User: The target is a lactococcin 972 family bacteriocin from an unclassified Frigoribacterium.

Target sequence: MKKTMTTAASAAAALTLAGALLVPTSASAAEPTPAGVEHAVSGSALVPADRLGLLTTEIKEGGQWTYGVDNGLYSNYWHKHRSHGSSVINGNGQKNSSSDVRGGLWSHSRINKTIAGNTAYWRIR

Starting minibinder sequence: MSKRDLRRLMRAVGQMVVDDQKRRADAGLDTNGDGESSPTEAIASPMMAIIWDAYDEEEAREALQ

This is the structural model for those sequences.
Amino acid sequence: MKKTMTTAASAAAALTLAGALLVPTSASAAEPTPAGVEHAVSGSALVPADRLGLLTTEIKEGGQWTYGVDNGLYSNYWHKHRSHGSSVINGNGQKNSSSDVRGGLWSHSRINKTIAGNTAYWRIR
Amino acid sequence: MSKRDLRRLMRAVGQMVVDDQKRRADAGLDTNGDGESSPTEAIASPMMAIIWDAYDEEEAREALQ
């Protein structure tokens, strides 16, 4: 039996911010699906730059997608079972994309935000 | 726990992950999900799995009504 004993569990789980402002702007501009993947699913959302930097949390295809702008543009996705990832593209066309990660792990992506045109993506492989 | 409570917990885990990313970005560290783990990520993944299992059970119960 293995235990992860070197993990510093200093997580401050006292997140009391009740950002109940959930106005996800859904744009249908999906990231292209890789050829030959029948079960690949993906989605995106435009992230308004004039929000207060509150993050949005949604359940997408059996996983949790947390995304938005703060000190940058973020897209994080977690799926228990499927290989998955996330990506961000800002209004200058700059892109950053996570590797595909195994089920049970968080996928992370971050880039500098722009005044407009910030888009977050999630994907399942 | 109710589905609403479990959703709140899942949101809190997601916020923990973002807060860690913000700290790493401010320090000039890697913030992409490329298999690297921070102490926060090492906790956040199994924590999410536990909460998700409970949430999935509630979803299954609702789907049978």

All structures and changes in binding here come from computation, not measurement.

The first step is W52->F, where the binder's tryptophan rests against the target's I59, G62, G63 and W78. With this mutation, would predicted binding get stronger?

Reply: No, it is expected to stay about the same, so the starting design remains the parent. Phenylalanine keeps those contacts and adds the target's Q64, suggesting that a smaller aromatic ring covers this patch adequately.

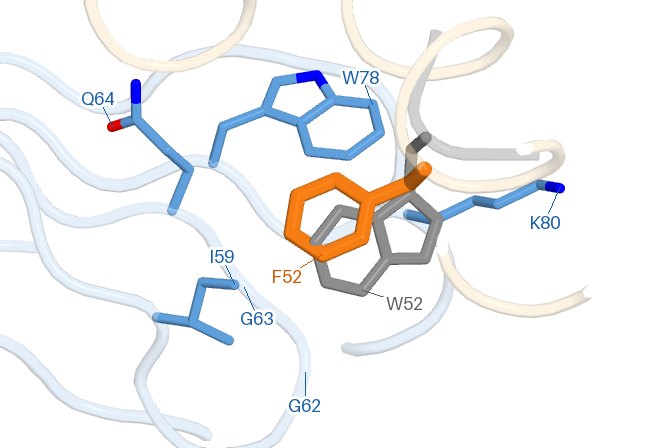
W52->F, with the old side chain in gray, the new one in orange, and target residues including I59, Q64 and W78 in blue. The close-ups each come from a single predicted structure, whose polar contacts are dashed; the discussion ignores those that don't recur across predictions.

User: Binder R7 touches target I59, binder M16 has no stable contact, and binder K22 meets target Y74 and salt-bridges to D70. Would R7->E, M16->K and K22->L tighten or loosen the grip?

Reply: Loosen it greatly, by prediction, so the parent stays. E7 leaves the target's I59, and L22 keeps its neighbours but cannot form the salt bridge. That lost charge pairing may contribute, though no mutation is isolated.

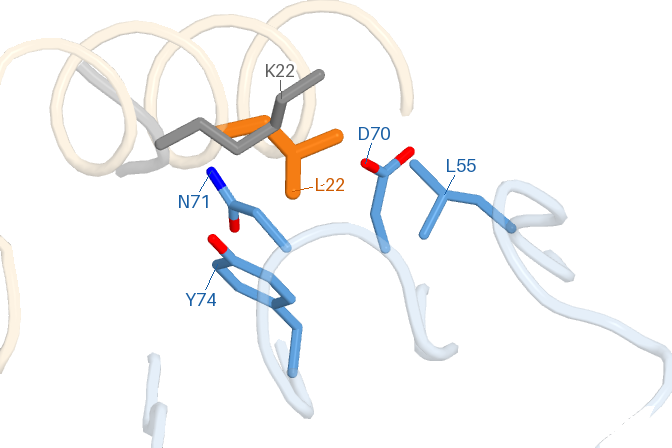
K22->L beside target L55, D70, N71 and Y74.

User: In the binder, V17 lies against target W106 and H108, D34 grazes target S99, and P39 has no lasting contact. Do V17->M, D34->S and P39->A disrupt association?

Reply: No, modelled association is essentially unaffected, and the parent is kept. M17 meets the same aromatic residues and S34 reaches target V101. Position 17 seems to have room for a longer, flexible hydrophobic chain.

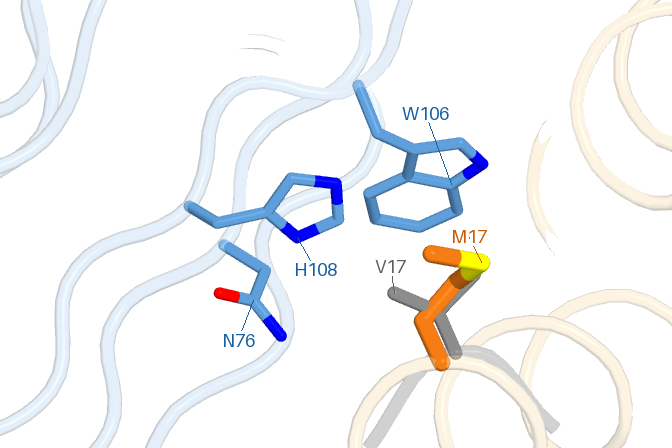
V17->M beside target N76, W106 and H108.

User: Will M16->A and K22->P let the binder engage more strongly? Of the old residues, only the lysine holds the target, at D70 and Y74.

Reply: No, less strongly in the prediction, so both are dropped. The salt bridge goes, as do hydrogen bonds from binder D26 and N32 to target N71 and N96. Proline lacks a backbone amide hydrogen and may distort the first helix, displacing the residues that follow.

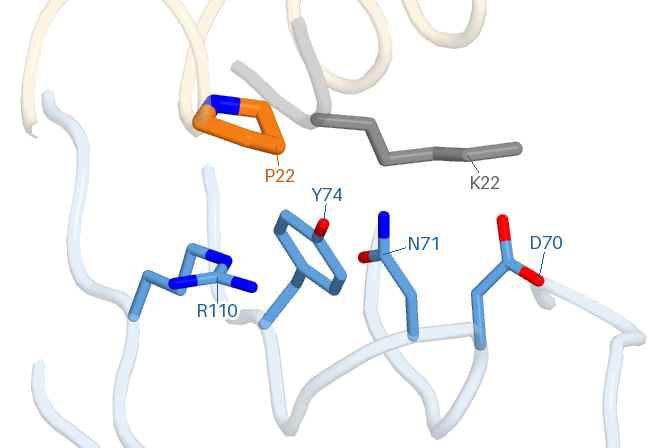
K22->P near target D70, N71, Y74 and R110.

User: Binder D26 hydrogen-bonds to target N71. Is D26->Q affinity-enhancing, affinity-reducing or neutral?

Reply: Neutral, as computed, and the parent stands. Glutamine only brushes N71, so that hydrogen bond probably adds little.

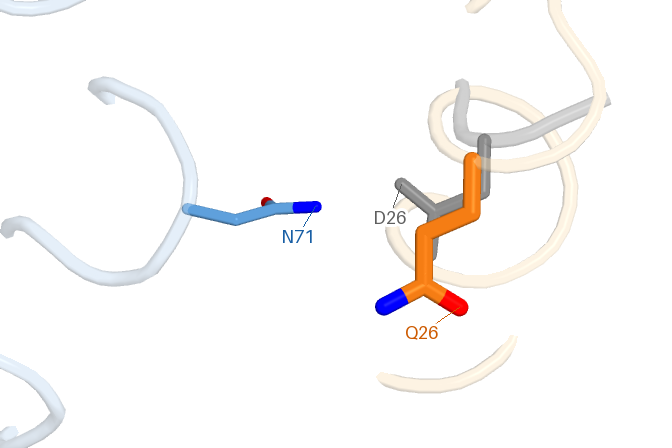
D26->Q next to target N71.

User: Binder G14 skims target Q64, T66 and W106, binder G33 shares a backbone hydrogen bond with target H108, and binder W52 covers the target's I59 and W78 patch. Would binding get stronger with G14->E, G33->Q and W52->I?

Reply: No, it is predicted to weaken sharply, so none is kept. The binder shifts position: E14 presses on target Q64 and T66, Q33 loses the backbone bond, and I52 retains only target W78. Crowding at 14, a less pliable loop and the missing ring could each contribute.

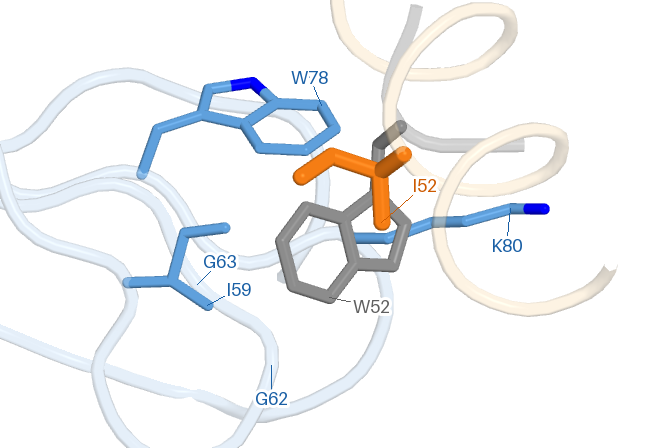
W52->I with target I59, G62, G63 and W78.

User: Binder V13 touches target W106, binder E41 hydrogen-bonds to target H108, and binder R61 has no regular partner. Would V13->I, E41->S and R61->K tighten or loosen the grip?

Reply: Tighten it, according to the prediction, and this becomes the parent. I13 and S41 keep the same partners, while the binder's loop gains contacts: D34 with target V101, G35 with the target's W106 backbone, and E36 in a salt bridge with target R102. A smaller residue at 41 may let the loop approach, or isoleucine may cover the tryptophan better, but the credit cannot be assigned.

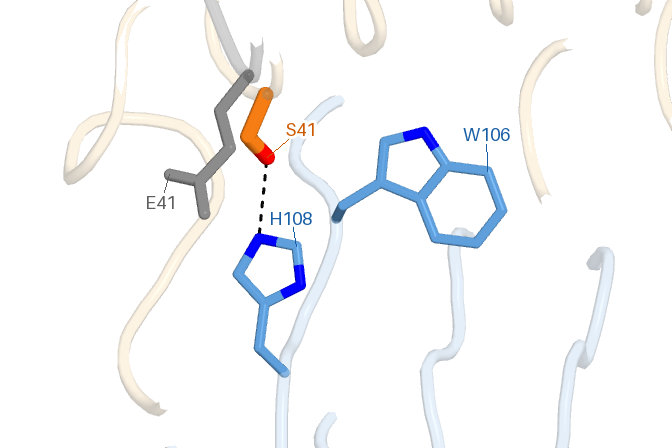
E41->S beside target W106 and H108.

User: Binder S45 touches target L105 and hydrogen-bonds to the backbone of W106. Does S45->N disrupt association?

Reply: No, predicted association is promoted, and N45 joins the parent. Asparagine makes the same contacts, while hydrogen bonds from binder G35 and S41 disappear, so the contacts do not readily explain the gain. Its longer polar side chain may meet the target backbone at a better angle.

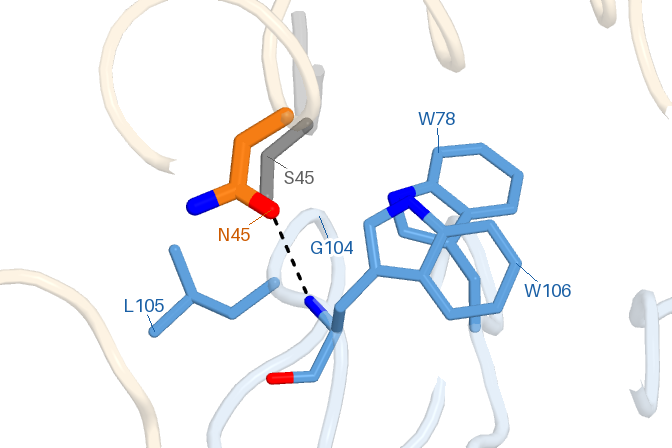
S45->N among target W78, G104, L105 and W106.

User: Binder D34 now only grazes target S99, V101 and W106. Will D34->N let the binder engage more strongly?

Reply: No, about as strongly in the model, leaving the parent unchanged. N34 settles against target V101, and the negative charge at this loop position appears dispensable.

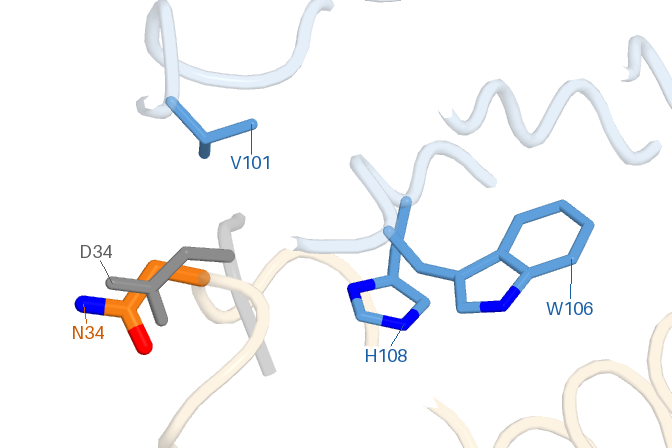
D34->N near target V101, W106 and H108.

User: Classify R7->E alone, which replaces the arginine lying on target I59, as affinity-enhancing, affinity-reducing or neutral.

Reply: Neutral by prediction, and not carried forward. E7 loses that contact at no evident cost. This points toward K22->L or M16->K as the trouble in the second step, although the parent has since changed.

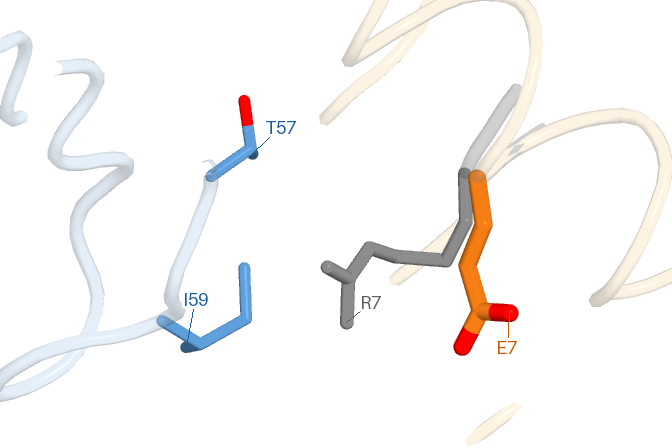
R7->E near target T57 and I59.

User: If the binder carried R7->F at that same contact with target I59, would binding get stronger?

Reply: No, computed binding stays about the same, and the parent remains. F7 touches both T57 and I59 on the target. With positive, negative and aromatic side chains faring alike, this position looks peripheral.

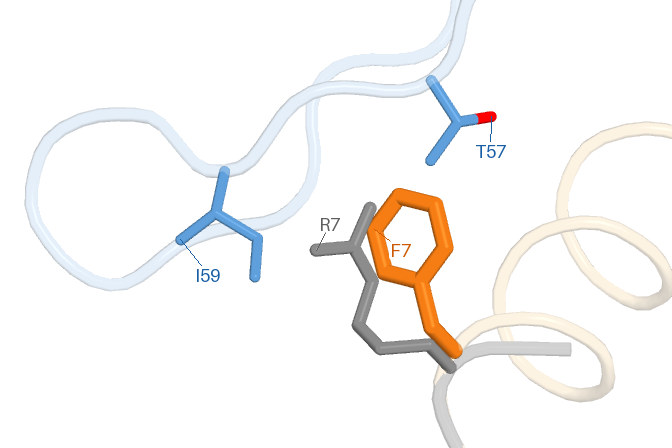
R7->F near target T57 and I59.

User: Binder N45 meets target L105 and the W106 backbone, while binder W52 spans target I59, G62, G63, W78 and K80. Would N45->D with W52->F tighten or loosen the grip?

Reply: Tighten it, the prediction says, making this the new parent. D45 keeps the backbone hydrogen bond, F52 trades target K80 for Q64, and binder M10 settles onto target I59 and Q64. Aspartate is a good acceptor for a backbone amide, which may help. Since W52->F alone is neutral in the starting design, the gain plausibly comes from D45 or from the combination.

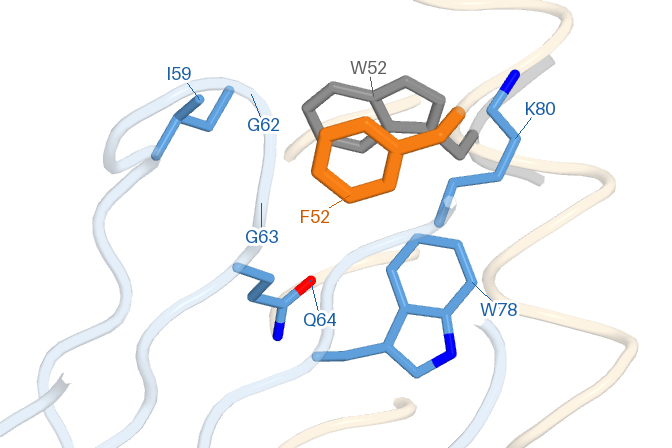
W52->F with target I59, G62, G63, Q64 and W78.

User: Binder Q21 sits against target Y74 and H108 and hydrogen-bonds to N76. Does Q21->M disrupt association?

Reply: No, association is expected to be unaffected, so the parent holds. Methionine gives up the hydrogen bond but lies along target Y74, N76, H108 and S109, and this broader contact may compensate.

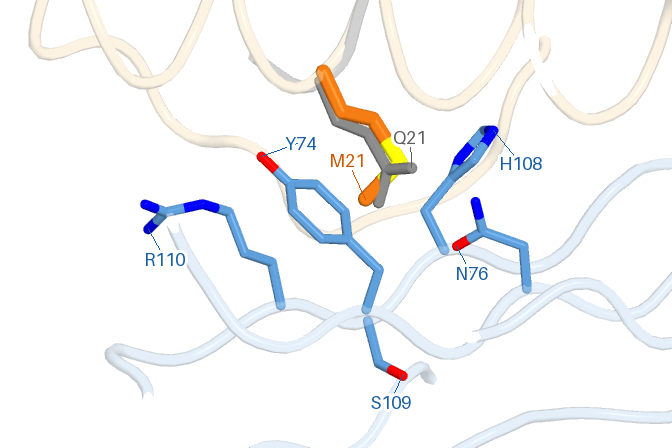
Q21->M among target Y74, N76, H108 and S109.

User: Binder M10 touches target I59 and Q64, binder D45 bonds to the target's W106 backbone, and binder M48 nestles among target Q64, W78 and W106. Will M10->I, D45->F and M48->I let it engage more strongly?

Reply: No, far less strongly as modelled, and they are discarded. I10 loses target I59, F45 loses the hydrogen bond, and I48 keeps its neighbours. Phenylalanine has no polar group to offer the backbone, and branched isoleucine may fit less well than flexible methionine, but these effects are not separated.

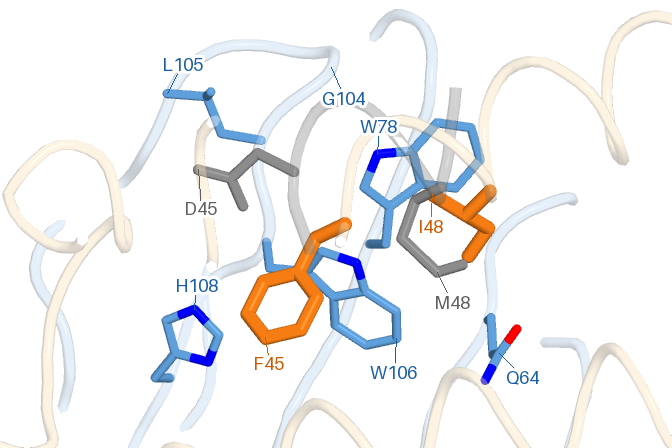
M48->I and D45->F with target Q64, W78, L105 and W106.

User: How would you classify V17->Y, D45->A and M48->I for affinity? All the old residues contact target W106, with D45 also on target L105 and M48 on target Q64 and W78.

Reply: Strongly affinity-reducing, by prediction, so the parent stays. Y17 reaches target W106 and H108, I48 keeps its partners, and A45 cannot make the hydrogen bond. This step and the previous one both remove D45 and introduce I48, making either a suspect, though tyrosine's bulk may also matter.

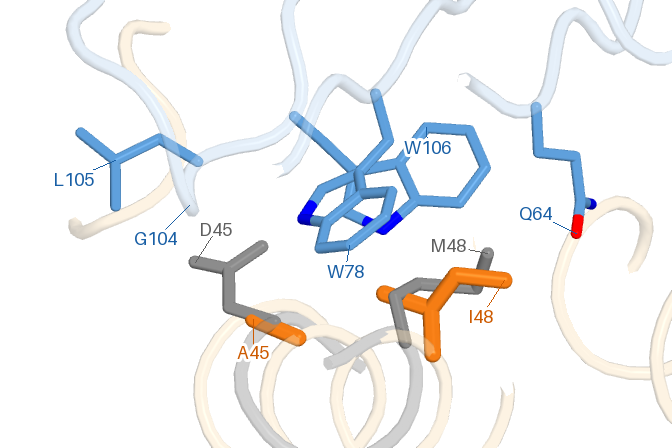
M48->I and D45->A with target Q64, W78, L105 and W106.

User: Binder R11 leans on target T57, binder F52 covers the target's I59 and W78 patch, and binder Y55 also touches I59. Would R11->I, F52->A and Y55->R make binding stronger?

Reply: No, predicted binding weakens instead, and the parent is retained. I11 still meets target T57 and R55 bonds to the backbone of target G62, but A52 reaches only target W78. As with isoleucine at 52, losing the ring probably uncovers the flat surface at the target's glycines, although other mutations accompany both.

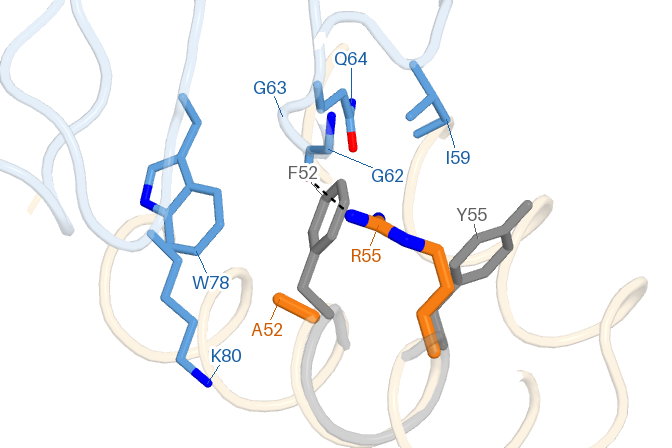
F52->A and Y55->R with target I59, G62, G63 and W78.

User: Binder A44 lightly brushes target W106, and binder D53 salt-bridges to target K80. Would A44->S and D53->E tighten or loosen the grip?

Reply: Likely neither, going by the prediction, so the parent is unchanged. S44 remains a glancing contact and E53 loses the salt bridge, which suggests that this charge pair contributes little.

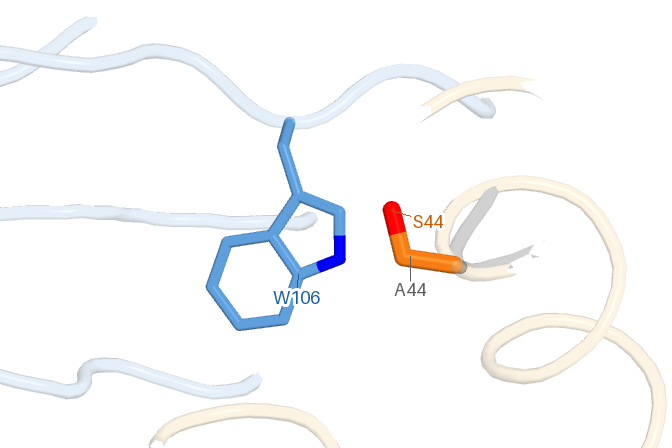
A44->S beside target W106.

User: Binder G14 skims target L55, Q64, T66 and W106, binder Q21 meets target Y74, N76 and H108, and binder D56 grazes target K80. Do G14->P, Q21->E and D56->A disrupt association?

Reply: Yes, modelled association is severely disrupted, and none is adopted. E21 preserves the glutamine's contacts and A56 makes none. P14 pushes against target Q64, T66 and W106, while binder M10 loses its side-chain fit on target I59 and Q64. Proline may bend or crowd the first helix, though a partly buried charge at 21 could also be costly.

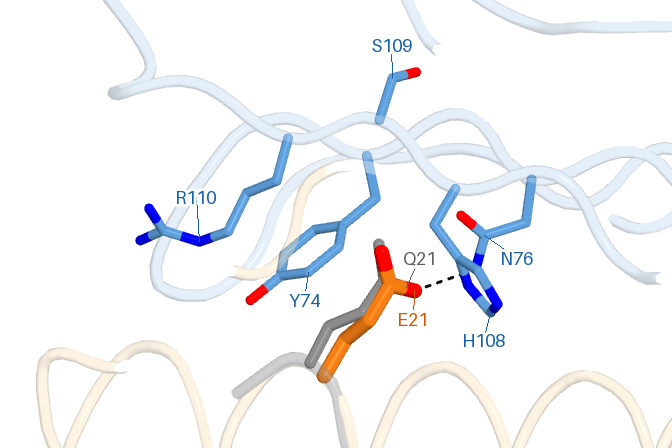
Q21->E among target Y74, N76, H108 and R110.

User: Which design is best overall, and what does this target want from a binder?

Reply: The best is the parent from the twelfth step, carrying V13->I, E41->S, S45->D (by way of asparagine), W52->F and R61->K. It is predicted to bind far better than the start, with a confidently modelled interface.

Final sequence: MSKRDLRRLMRAIGQMVVDDQKRRADAGLDTNGDGESSPTSAIADPMMAIIFDAYDEEEAKEALQ

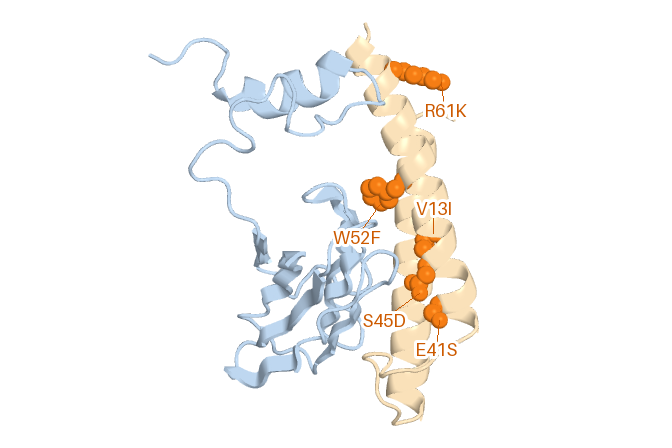
The final complex, with the target in pale blue, the binder in pale orange, and side chains that differ from the start as orange spheres.

The predictions favor hydrophobic cover for the target's aromatic residues: binder I13, V17 and M48 on target W106, binder M48, A49 and F52 on target W78, and binder V18 on target Y74. Binder position 52 appears to want an aromatic ring over target G62 and G63, with binder M10 nearby on target I59 and Q64. Position 45 favors a compact hydrogen-bonding side chain, asparagine or aspartate, facing the target's W106 backbone. Binder K22 seems worth keeping opposite target D70, whereas binder positions 7, 26, 34 and 53 tolerate the substitutions tried, and 21 accepts methionine.

The warnings are less certain because they come from combined mutations. The predictions disfavor proline in the first helix, replacing the binder's G14 or G33, losing the lysine at 22, a nonpolar residue at 45, isoleucine at 48, and removing the ring at 52.